# Redesigning a minibinder against Escallonia carbonic anhydrase

A phenylalanine on an exposed strand of Escallonia carbonic anhydrase marked this site, offering its backbone to a strand of the 65-residue minibinder and its ring to a helix. All structures were computed rather than measured, as was every verdict on whether a replacement strengthened, weakened or preserved binding.

Target: MHFLLLFCILGKFYSKYPDYYRELAERQSPKFLVVACSDSRVCPSNILNFRPGEAFMTRNIANMVPRFDQVRHTESGAVIEYAVTALEVEIIMVIGHSRCGGIQALMTQPDDGTTTLIVPALASKQLLDTEAHWESVNNSLVNLLTYPYVQHGVANKKLHLMGGYYDFTVGSFQLWGFNLGMKDLLHL

Starting binder: MKILIDEPDFSIVEKDGKLIVTLKGPVFSLLKEFIYLFVENENSDYPNSNEELAERIAELFKKFL

This is the structural model for those sequences.
């Protein structure tokens, strides 16, 4: 009886979208990789109206992307590599947000030499939360361009980098394309 | 900073030659459509100017509203 009830509930969702989930069982083909903060108030699928299968996602403190490191394999690096080379995503979006605890911790770090596990970064506290979050998003986007397969995808117009800023306090989302010129790429 | 579109539910500004689109309310459901328009423009041999692209985006959002 319990298994029949569970099957009816799952069957109801499955029967509403039978071809969609059948195709997902065969493979996934997301067009997006989303890098977002772990903050519980940020839900990228709700913000961007993603259905299952539309976005590959990774989440961490302050939506950070490390620079490419061929010797030291990172979890973020593995996600980026799989998304770009295996799934062939077309868009990487880095989403920052208002009231990010990781950014706030960096801006309020004491001067007495104490440190945290959060990677320290000097941010302009006078430019308000919005400016600091844009800088954090753009820093992650710059670091994405240190990955050879990301550089290749962007250069061939098969991959596009975008920044986003979600302000849950007013219910707004800011969106911008991210592009570095050839001169800027040579200085990475 | 140059304001290209300023509506209650969305605005489009140009900063350093780049479009920044701000969305509120019901137009959130069109975020993916905007992203695809942006990608289409970036891939075009004859891309729209920022002003032309902003007008196309605004038409999409106004049609939705």
């Amino acid at each position: 009886m319990h298994f029949l009830l569970l099957f009816c509930i799952l069957g109801k969702f499955y029967s509403k979208y039978p071809d969609y989930y059948r195709e997902l069982a065969e493979r996934q083909s997301p067009k997006f990789l989303v890098v977002a903060c772990s903050d519980s108030r940020v839900c990228p699928s709700n913000i961007l109206n993603f259905r299952p299968g539309e976005a590959f996602m990774t989440r961490n403190i302050a939506n950070m992307v490390p620079r490419f490191d061929q010797v030291r394999h990172t979890e973020s690096g593995a996600v980026i590599e799989y998304a770009v080379t295996a799934l062939e995503v077309e868009i990487i979006m880095v989403i920052g947000h208002s009231r990010c605890g990781g950014i706030q911790a960096l801006m309020t770090q004491p001067d007495d030499g104490t440190t945290t596990l959060i990677v320290p970064a000097l941010a302009s506290k006078q430019l308000l939360d919005t400016e600091a979050h844009w800088e954090s998003v753009n820093n992650s986007l710059v670091n994405l361009l240190t990955y050879p397969y990301v550089q290749h995808g962007v250069a061939n117009k098969k991959l596009h980098l975008m920044g986003g800023y979600y302000d849950f306090t007013v219910g707004s989302f800011q969106l911008w394309g991210f592009n570095l010129g050839m001169k800027d790429l040579l200085h990475l | 900073m140059k304001i290209l579109i300023d509506e209650p539910d969305f605005s489009i500004v140009e900063k350093d030659g780049k479009l920044i689109v701000t969305l509120k309310g019901p137009v959130f459901s069109l975020l993916k459509e905007f992203i695809y328009l942006f990608v289409e423009n970036e891939n075009s041999d004859y891309p729209n100017s920022n002003e032309e692209l902003a007008e196309r985006i605004a038409e999409l959002f106004k049609k939705f509203l």

In the binder's third strand, Val21 and Leu23 formed backbone hydrogen bonds with target Leu175 and Phe173. Alongside, its first helix laid Phe28, Leu31, Ile35 and Phe38 across a hydrophobic surface that included target Phe173, Phe32, Met93 and Met162. This binder was the first working design.

## F38N

Binder Phe38, in the first helix, rested against target Met162 and Gly177. The mutant was a poorer predicted binder and was dropped. Asn38 made no lasting contact, suggesting that a small polar amide could not cover this hydrophobic patch.

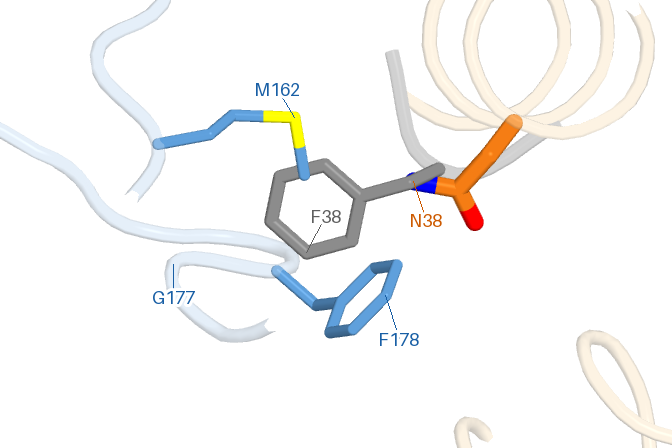
F38N, with the old side chain in gray, the new one in orange, and target Met162, Gly177 and Phe178 in blue. In every panel, a dashed line is a polar contact in that particular model; the text counts only contacts that most of the models share.

## E42M and S44H

Binder Glu42, late in the first helix, grazed target Lys157, His160 and Asn179, while Ser44 in the following loop brushed Lys157. Predicted binding was about the same, and neither replacement was kept. Neither new side chain settled against the target, so their bulk apparently added little.

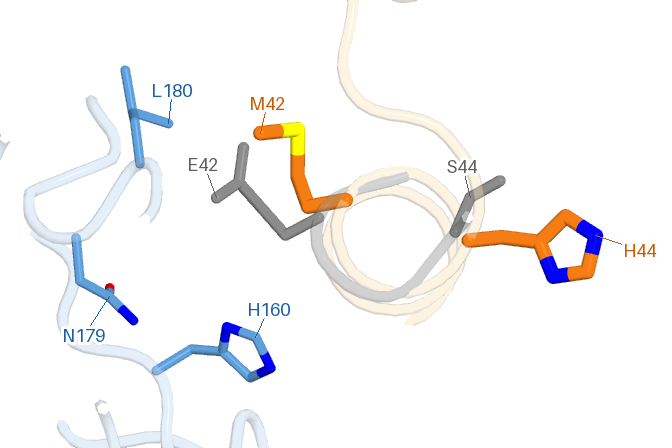
E42M and S44H with target His160, Asn179 and Leu180.

## L19N

Leu19, in the binder's third strand, lightly touched target Leu175, Trp176 and Gly177. The mutant was a comparable predicted binder and was not adopted. Asn19 made the same glancing contacts, implying little reliance on leucine here.

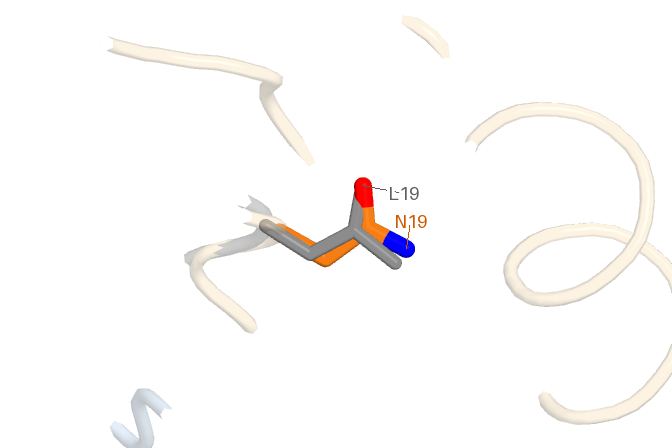
L19N, with no target residue close enough to draw.

## K32R and Y36R

On the first helix, binder Lys32 formed a salt bridge with target Glu54, hydrogen-bonded to the Asn49 backbone and lay against Phe50. Binder Tyr36 covered target Phe32 and Ile91. The prediction hardly moved, so the working design stood. Arg32 preserved the salt bridge and hydrogen bond, as another long cation might. Arg36 lost the tyrosine's contacts, which seemed dispensable in this pairing.

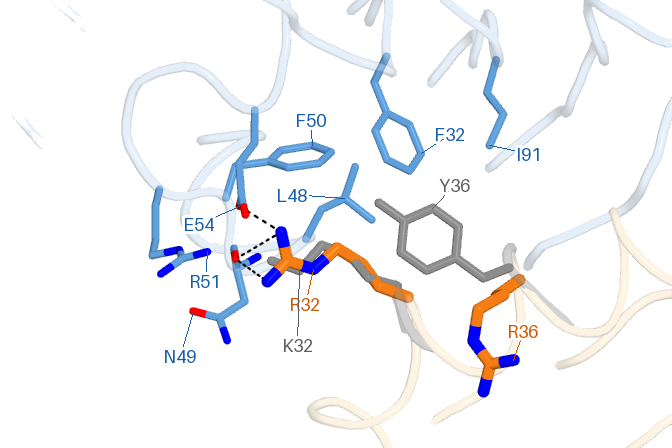
K32R and Y36R among target residues including Phe32, Asn49, Phe50, Glu54 and Ile91.

## K18I

Binder Lys18, early in the third strand, hydrogen-bonded to the backbone of target Asn179. The replacement gave a better predicted binder, which became the working design. Ile18 traded that bond for contact with target Trp134 and Trp176. Covering those rings with a hydrophobic side chain was probably worth more than an exposed polar bond.

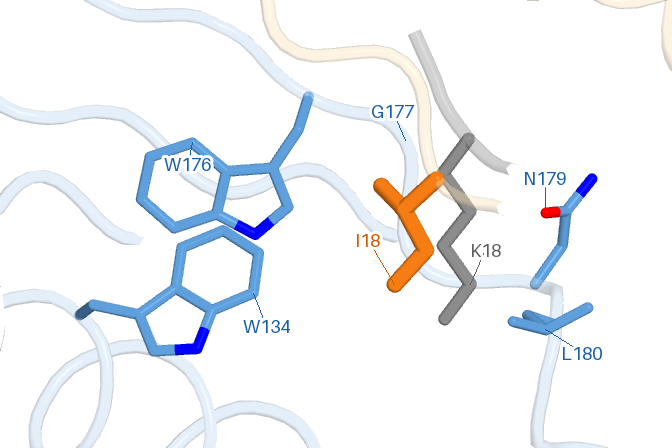
K18I with target Trp134, Trp176, Gly177, Asn179 and Leu180.

## L23D and N43T

Binder Leu23 paired with the backbone of target Phe173, and Asn43, ending the first helix, hydrogen-bonded to target His160. This mutant was a far poorer predicted binder and was discarded. Asp23 lost the strand pairing, and Thr43 only skimmed target Lys157 and His160. Aspartate suits strands poorly, but either loss could have contributed.

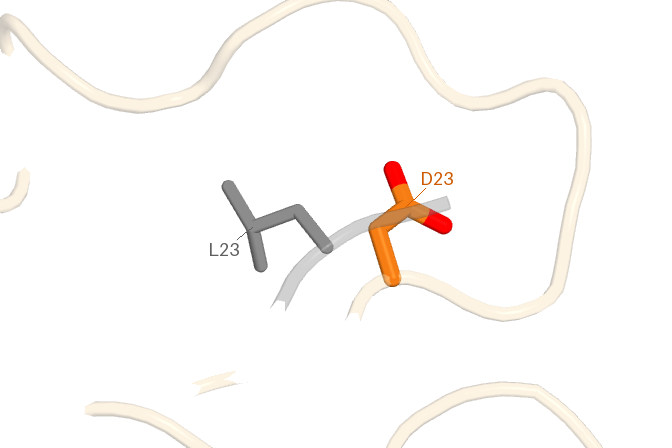
L23D, with the old binder laid onto the new pose and no target residue near enough to draw.

## G25E and Y46E

Both positions lay in binder loops, where Gly25 just reached target Gly171 and Tyr46 had no persistent partner. The pair made a better predicted binder, and both were carried forward. Glu25 formed a backbone hydrogen bond with target Gly171, while Glu46 stayed free. Extended strand pairing was a plausible reason, although neither replacement was tested alone.

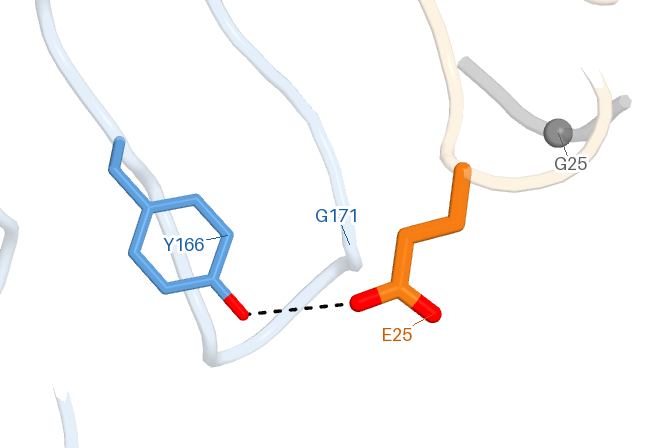
G25E beside target Tyr166 and Gly171.

## D6Q and K15R

Asp6, in the binder's first strand, was off the interface, while Lys15 in the second now formed a salt bridge with target Glu131. A poorer predicted binder resulted and was set aside. Arg15 kept the bridge and added contact with target Trp134, and Gln6 remained unengaged, so the contacts did not explain the decline.

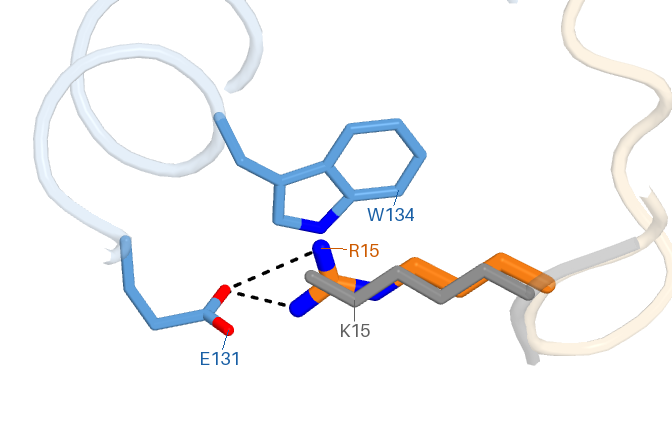
K15R with target Glu131 and Trp134.

## P26D and D45F

Neither binder Pro26, starting the first helix, nor Asp45, in the loop after it, held on to the target. The mutant proved a poorer predicted binder and was not kept. The new residues found no partners either, but binder Leu31, Ile35 and Phe38 lost contact with target Ile47, Met93 and Met162, respectively. Despite gains elsewhere, the helix may have sat less snugly.

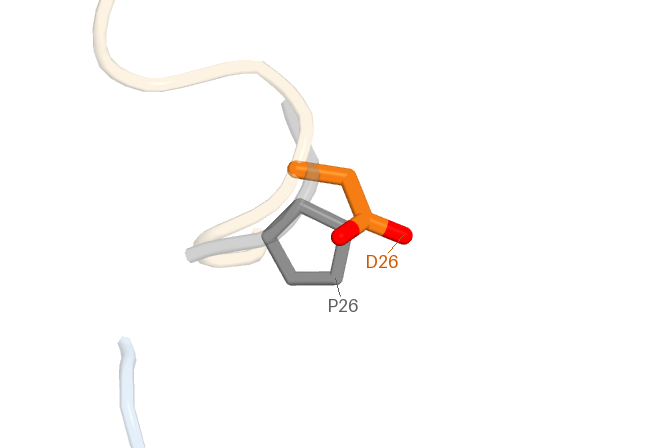
P26D, with no target residue within drawing range.

## L19N and K24N

Binder Leu19 skimmed target Leu175 through Gly177, and loop residue Lys24 skimmed target Val170 through Ser172. Together the replacements yielded a poorer predicted binder and were dropped. Both asparagines touched only lightly, and binder Ile18 lost target Trp134. Because L19N had been neutral in an earlier design, suspicion fell on K24N or the combination.

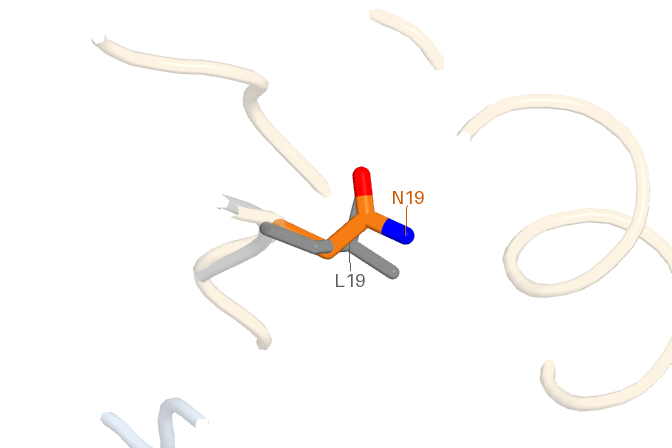
L19N, with no target residue near enough to appear.

## E42S

By now binder Glu42 hydrogen-bonded to target His160 and leaned on Asn179. The mutant was an equivalent predicted binder, and glutamate stayed. Ser42 retained only faint contacts, suggesting that the glutamate's interactions contributed little overall.

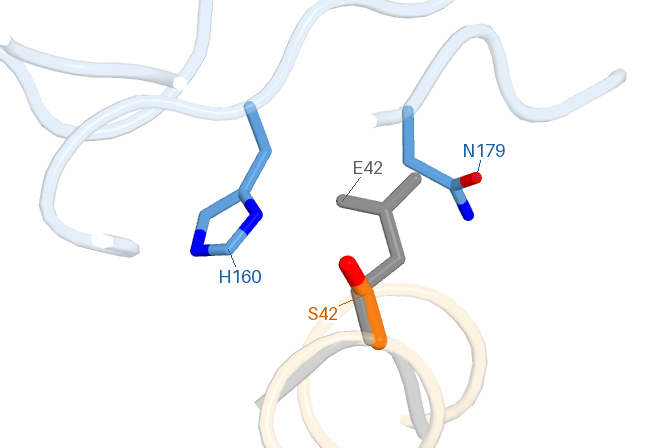
E42S with target His160 and Asn179.

## L23N and F34W

Binder Leu23 paired with target Phe173, while Phe34 on the first helix grazed target Leu175. Predicted binding fell sharply, and the mutant was rejected. Asn23 kept the pairing and Trp34 reached target Met162 and Leu175, but binder Glu25 lost its bond to target Gly171. Polarity at 23 or crowding at 34 may have disturbed the fit between strand and helix.

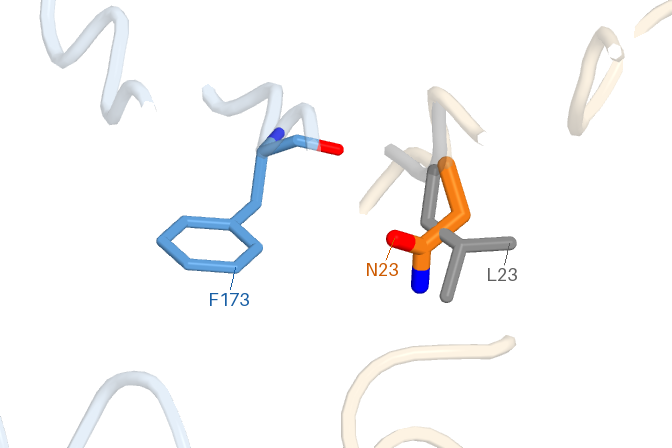
L23N opposite target Phe173.

## L53Q

Leu53, in the binder's second helix, had no stable contact with the target. Glutamine left predicted binding essentially unchanged and was not retained. It too stayed clear of the target, which probably explained the tolerance.

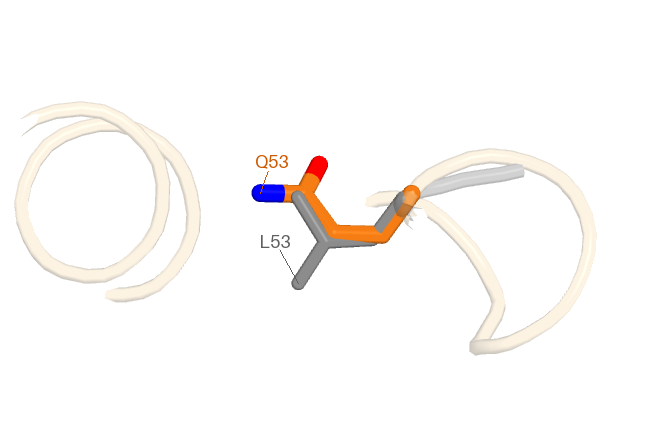
L53Q, with no target residue close enough to show.

## I20M and S44D

Binder Ile20, in the third strand, lay against target Gln174, and Ser44 brushed target Lys157. The result was a much poorer predicted binder, so the working design stood. Met20 reached target Trp134 and Trp176 as well as Gln174, while Asp44 still only brushed Lys157. These contacts did not account for the drop, though losing a strand-favoring, beta-branched residue might have mattered.

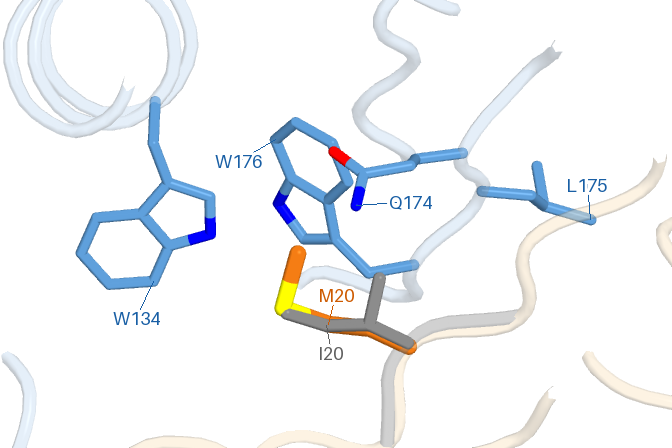
I20M with target Trp134, Gln174, Leu175 and Trp176.

## L23V and I35Y

Binder Leu23 paired with target Phe173, and Ile35, midway along the first helix, nestled among target Phe32, Met93, Met162 and Leu175. The mutant was a far poorer predicted binder and was abandoned. Val23 kept its backbone bond, but Tyr35 instead met target Ile91 and hydrogen-bonded to Glu90, and the binder shifted position. Tyrosine was probably too large for the hollow, although valine's share remained unknown.

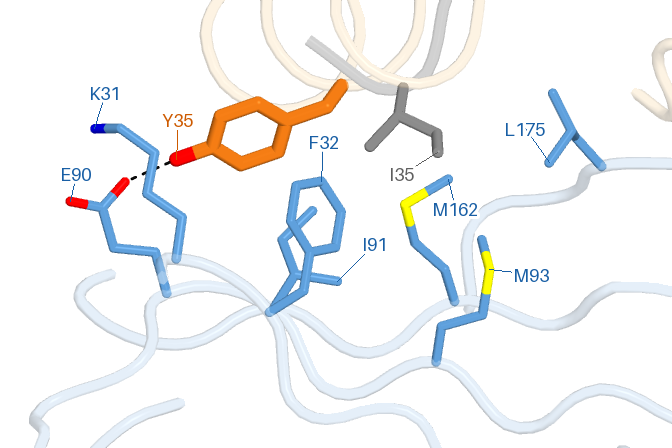
I35Y among target residues including Phe32, Glu90, Ile91, Met93, Met162 and Leu175.

## V21H and L23F

Binder Val21 and Leu23 supplied the backbone pairing with target Leu175 and Phe173. Replacing both produced a poorer predicted binder, which was not kept. The pairing survived, His21 added a bond to the target Leu175 backbone, and Phe23 leaned on that leucine. Binder Phe38 lost contact with it, however, hinting that the bulkier residues rearranged nearby packing.

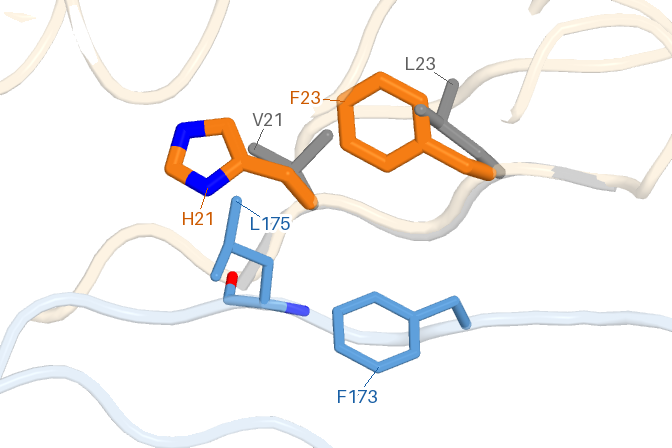
V21H and L23F with target Phe173 and Leu175.

## F38I and N48L

Binder Phe38 covered target Met162, Leu175 and Gly177, while loop residue Asn48 had no regular partner. This mutant was a better predicted binder and became the working design. Ile38 contacted target Met162 and Phe178, and the backbone of binder Leu48 hydrogen-bonded to target Asn179. Binder Ile18 and Leu19 also reached target Leu188 and Phe178, respectively. Closer engagement of the target's C-terminal stretch may have outweighed losses that included the binder's Lys15 salt bridge and Glu25 backbone bond.

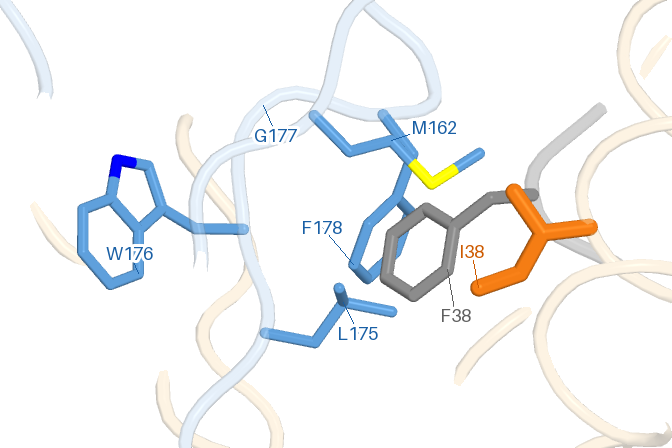
F38I with target Met162, Leu175, Trp176, Gly177 and Phe178.

## L23E and L48I

Through their backbones, binder Leu23 bonded to target Phe173 and binder Leu48 to target Asn179. A far poorer predicted binder emerged and was discarded. Glu23 kept its pairing, but Ile48 lost its bond, and binder residues 18 to 20 lost contacts with target Leu188, Phe178 and Gln174. Charge at 23 or branching at 48 could have unsettled the strand and loop.

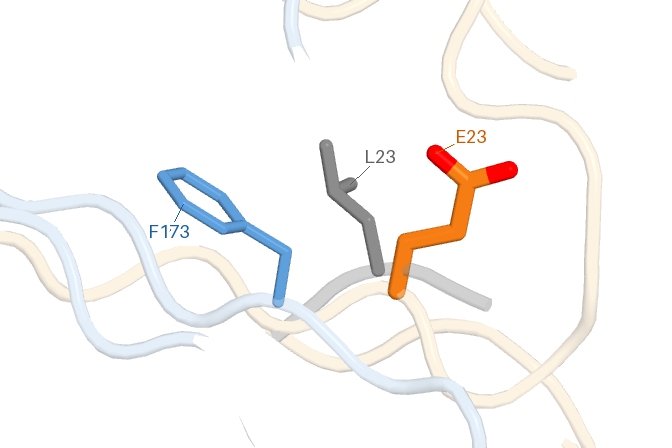
L23E opposite target Phe173.

## The final design: K18I, G25E, F38I, Y46E and N48L

The best design carried these five replacements. It was a far better predicted binder than the start, with a confidently modelled interface.

Final binder: MKILIDEPDFSIVEKDGILIVTLKEPVFSLLKEFIYLIVENENSDEPLSNEELAERIAELFKKFL

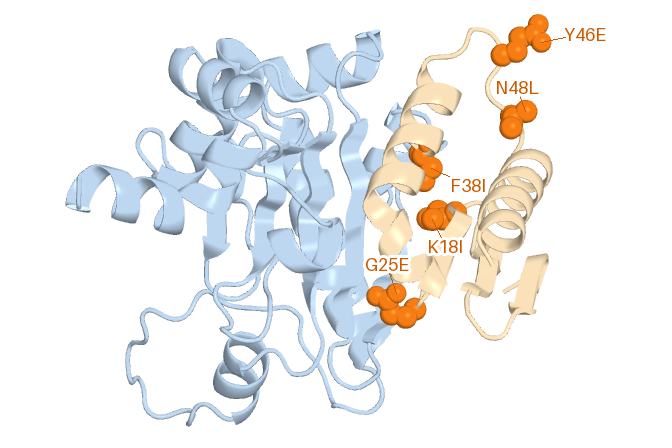
The final complex, with the target in pale blue, the binder in pale orange and side chains that differ from the start as orange spheres.

## What this target wanted from a binder

The predictions favored a strand paired through binder positions 21 and 23 with target Leu175 and Phe173, beside a helix presenting hydrophobic Phe28, Leu31, Ile35 and Val39. Binder position 38 accepted phenylalanine or isoleucine against target Met162, and position 32 accepted lysine or arginine opposite target Glu54.

The only improvement isolated to one replacement was isoleucine at binder position 18, beside target Trp176. The other gains came in pairs and coincided with new backbone bonds to target Gly171 or Asn179 and, in the latter case, hydrophobic cover for target Phe178. Binder positions 19, 42 and 53 each tolerated a polar replacement.

The predictions disfavored asparagine at binder position 38, the pair containing tyrosine at 35, and I20M with S44D, despite its added contacts. Every mutant that replaced binder Leu23 also fared worse, even when the backbone pairing survived. Each carried a second replacement, but the pattern favored keeping leucine there and avoiding polar or charged substitutes.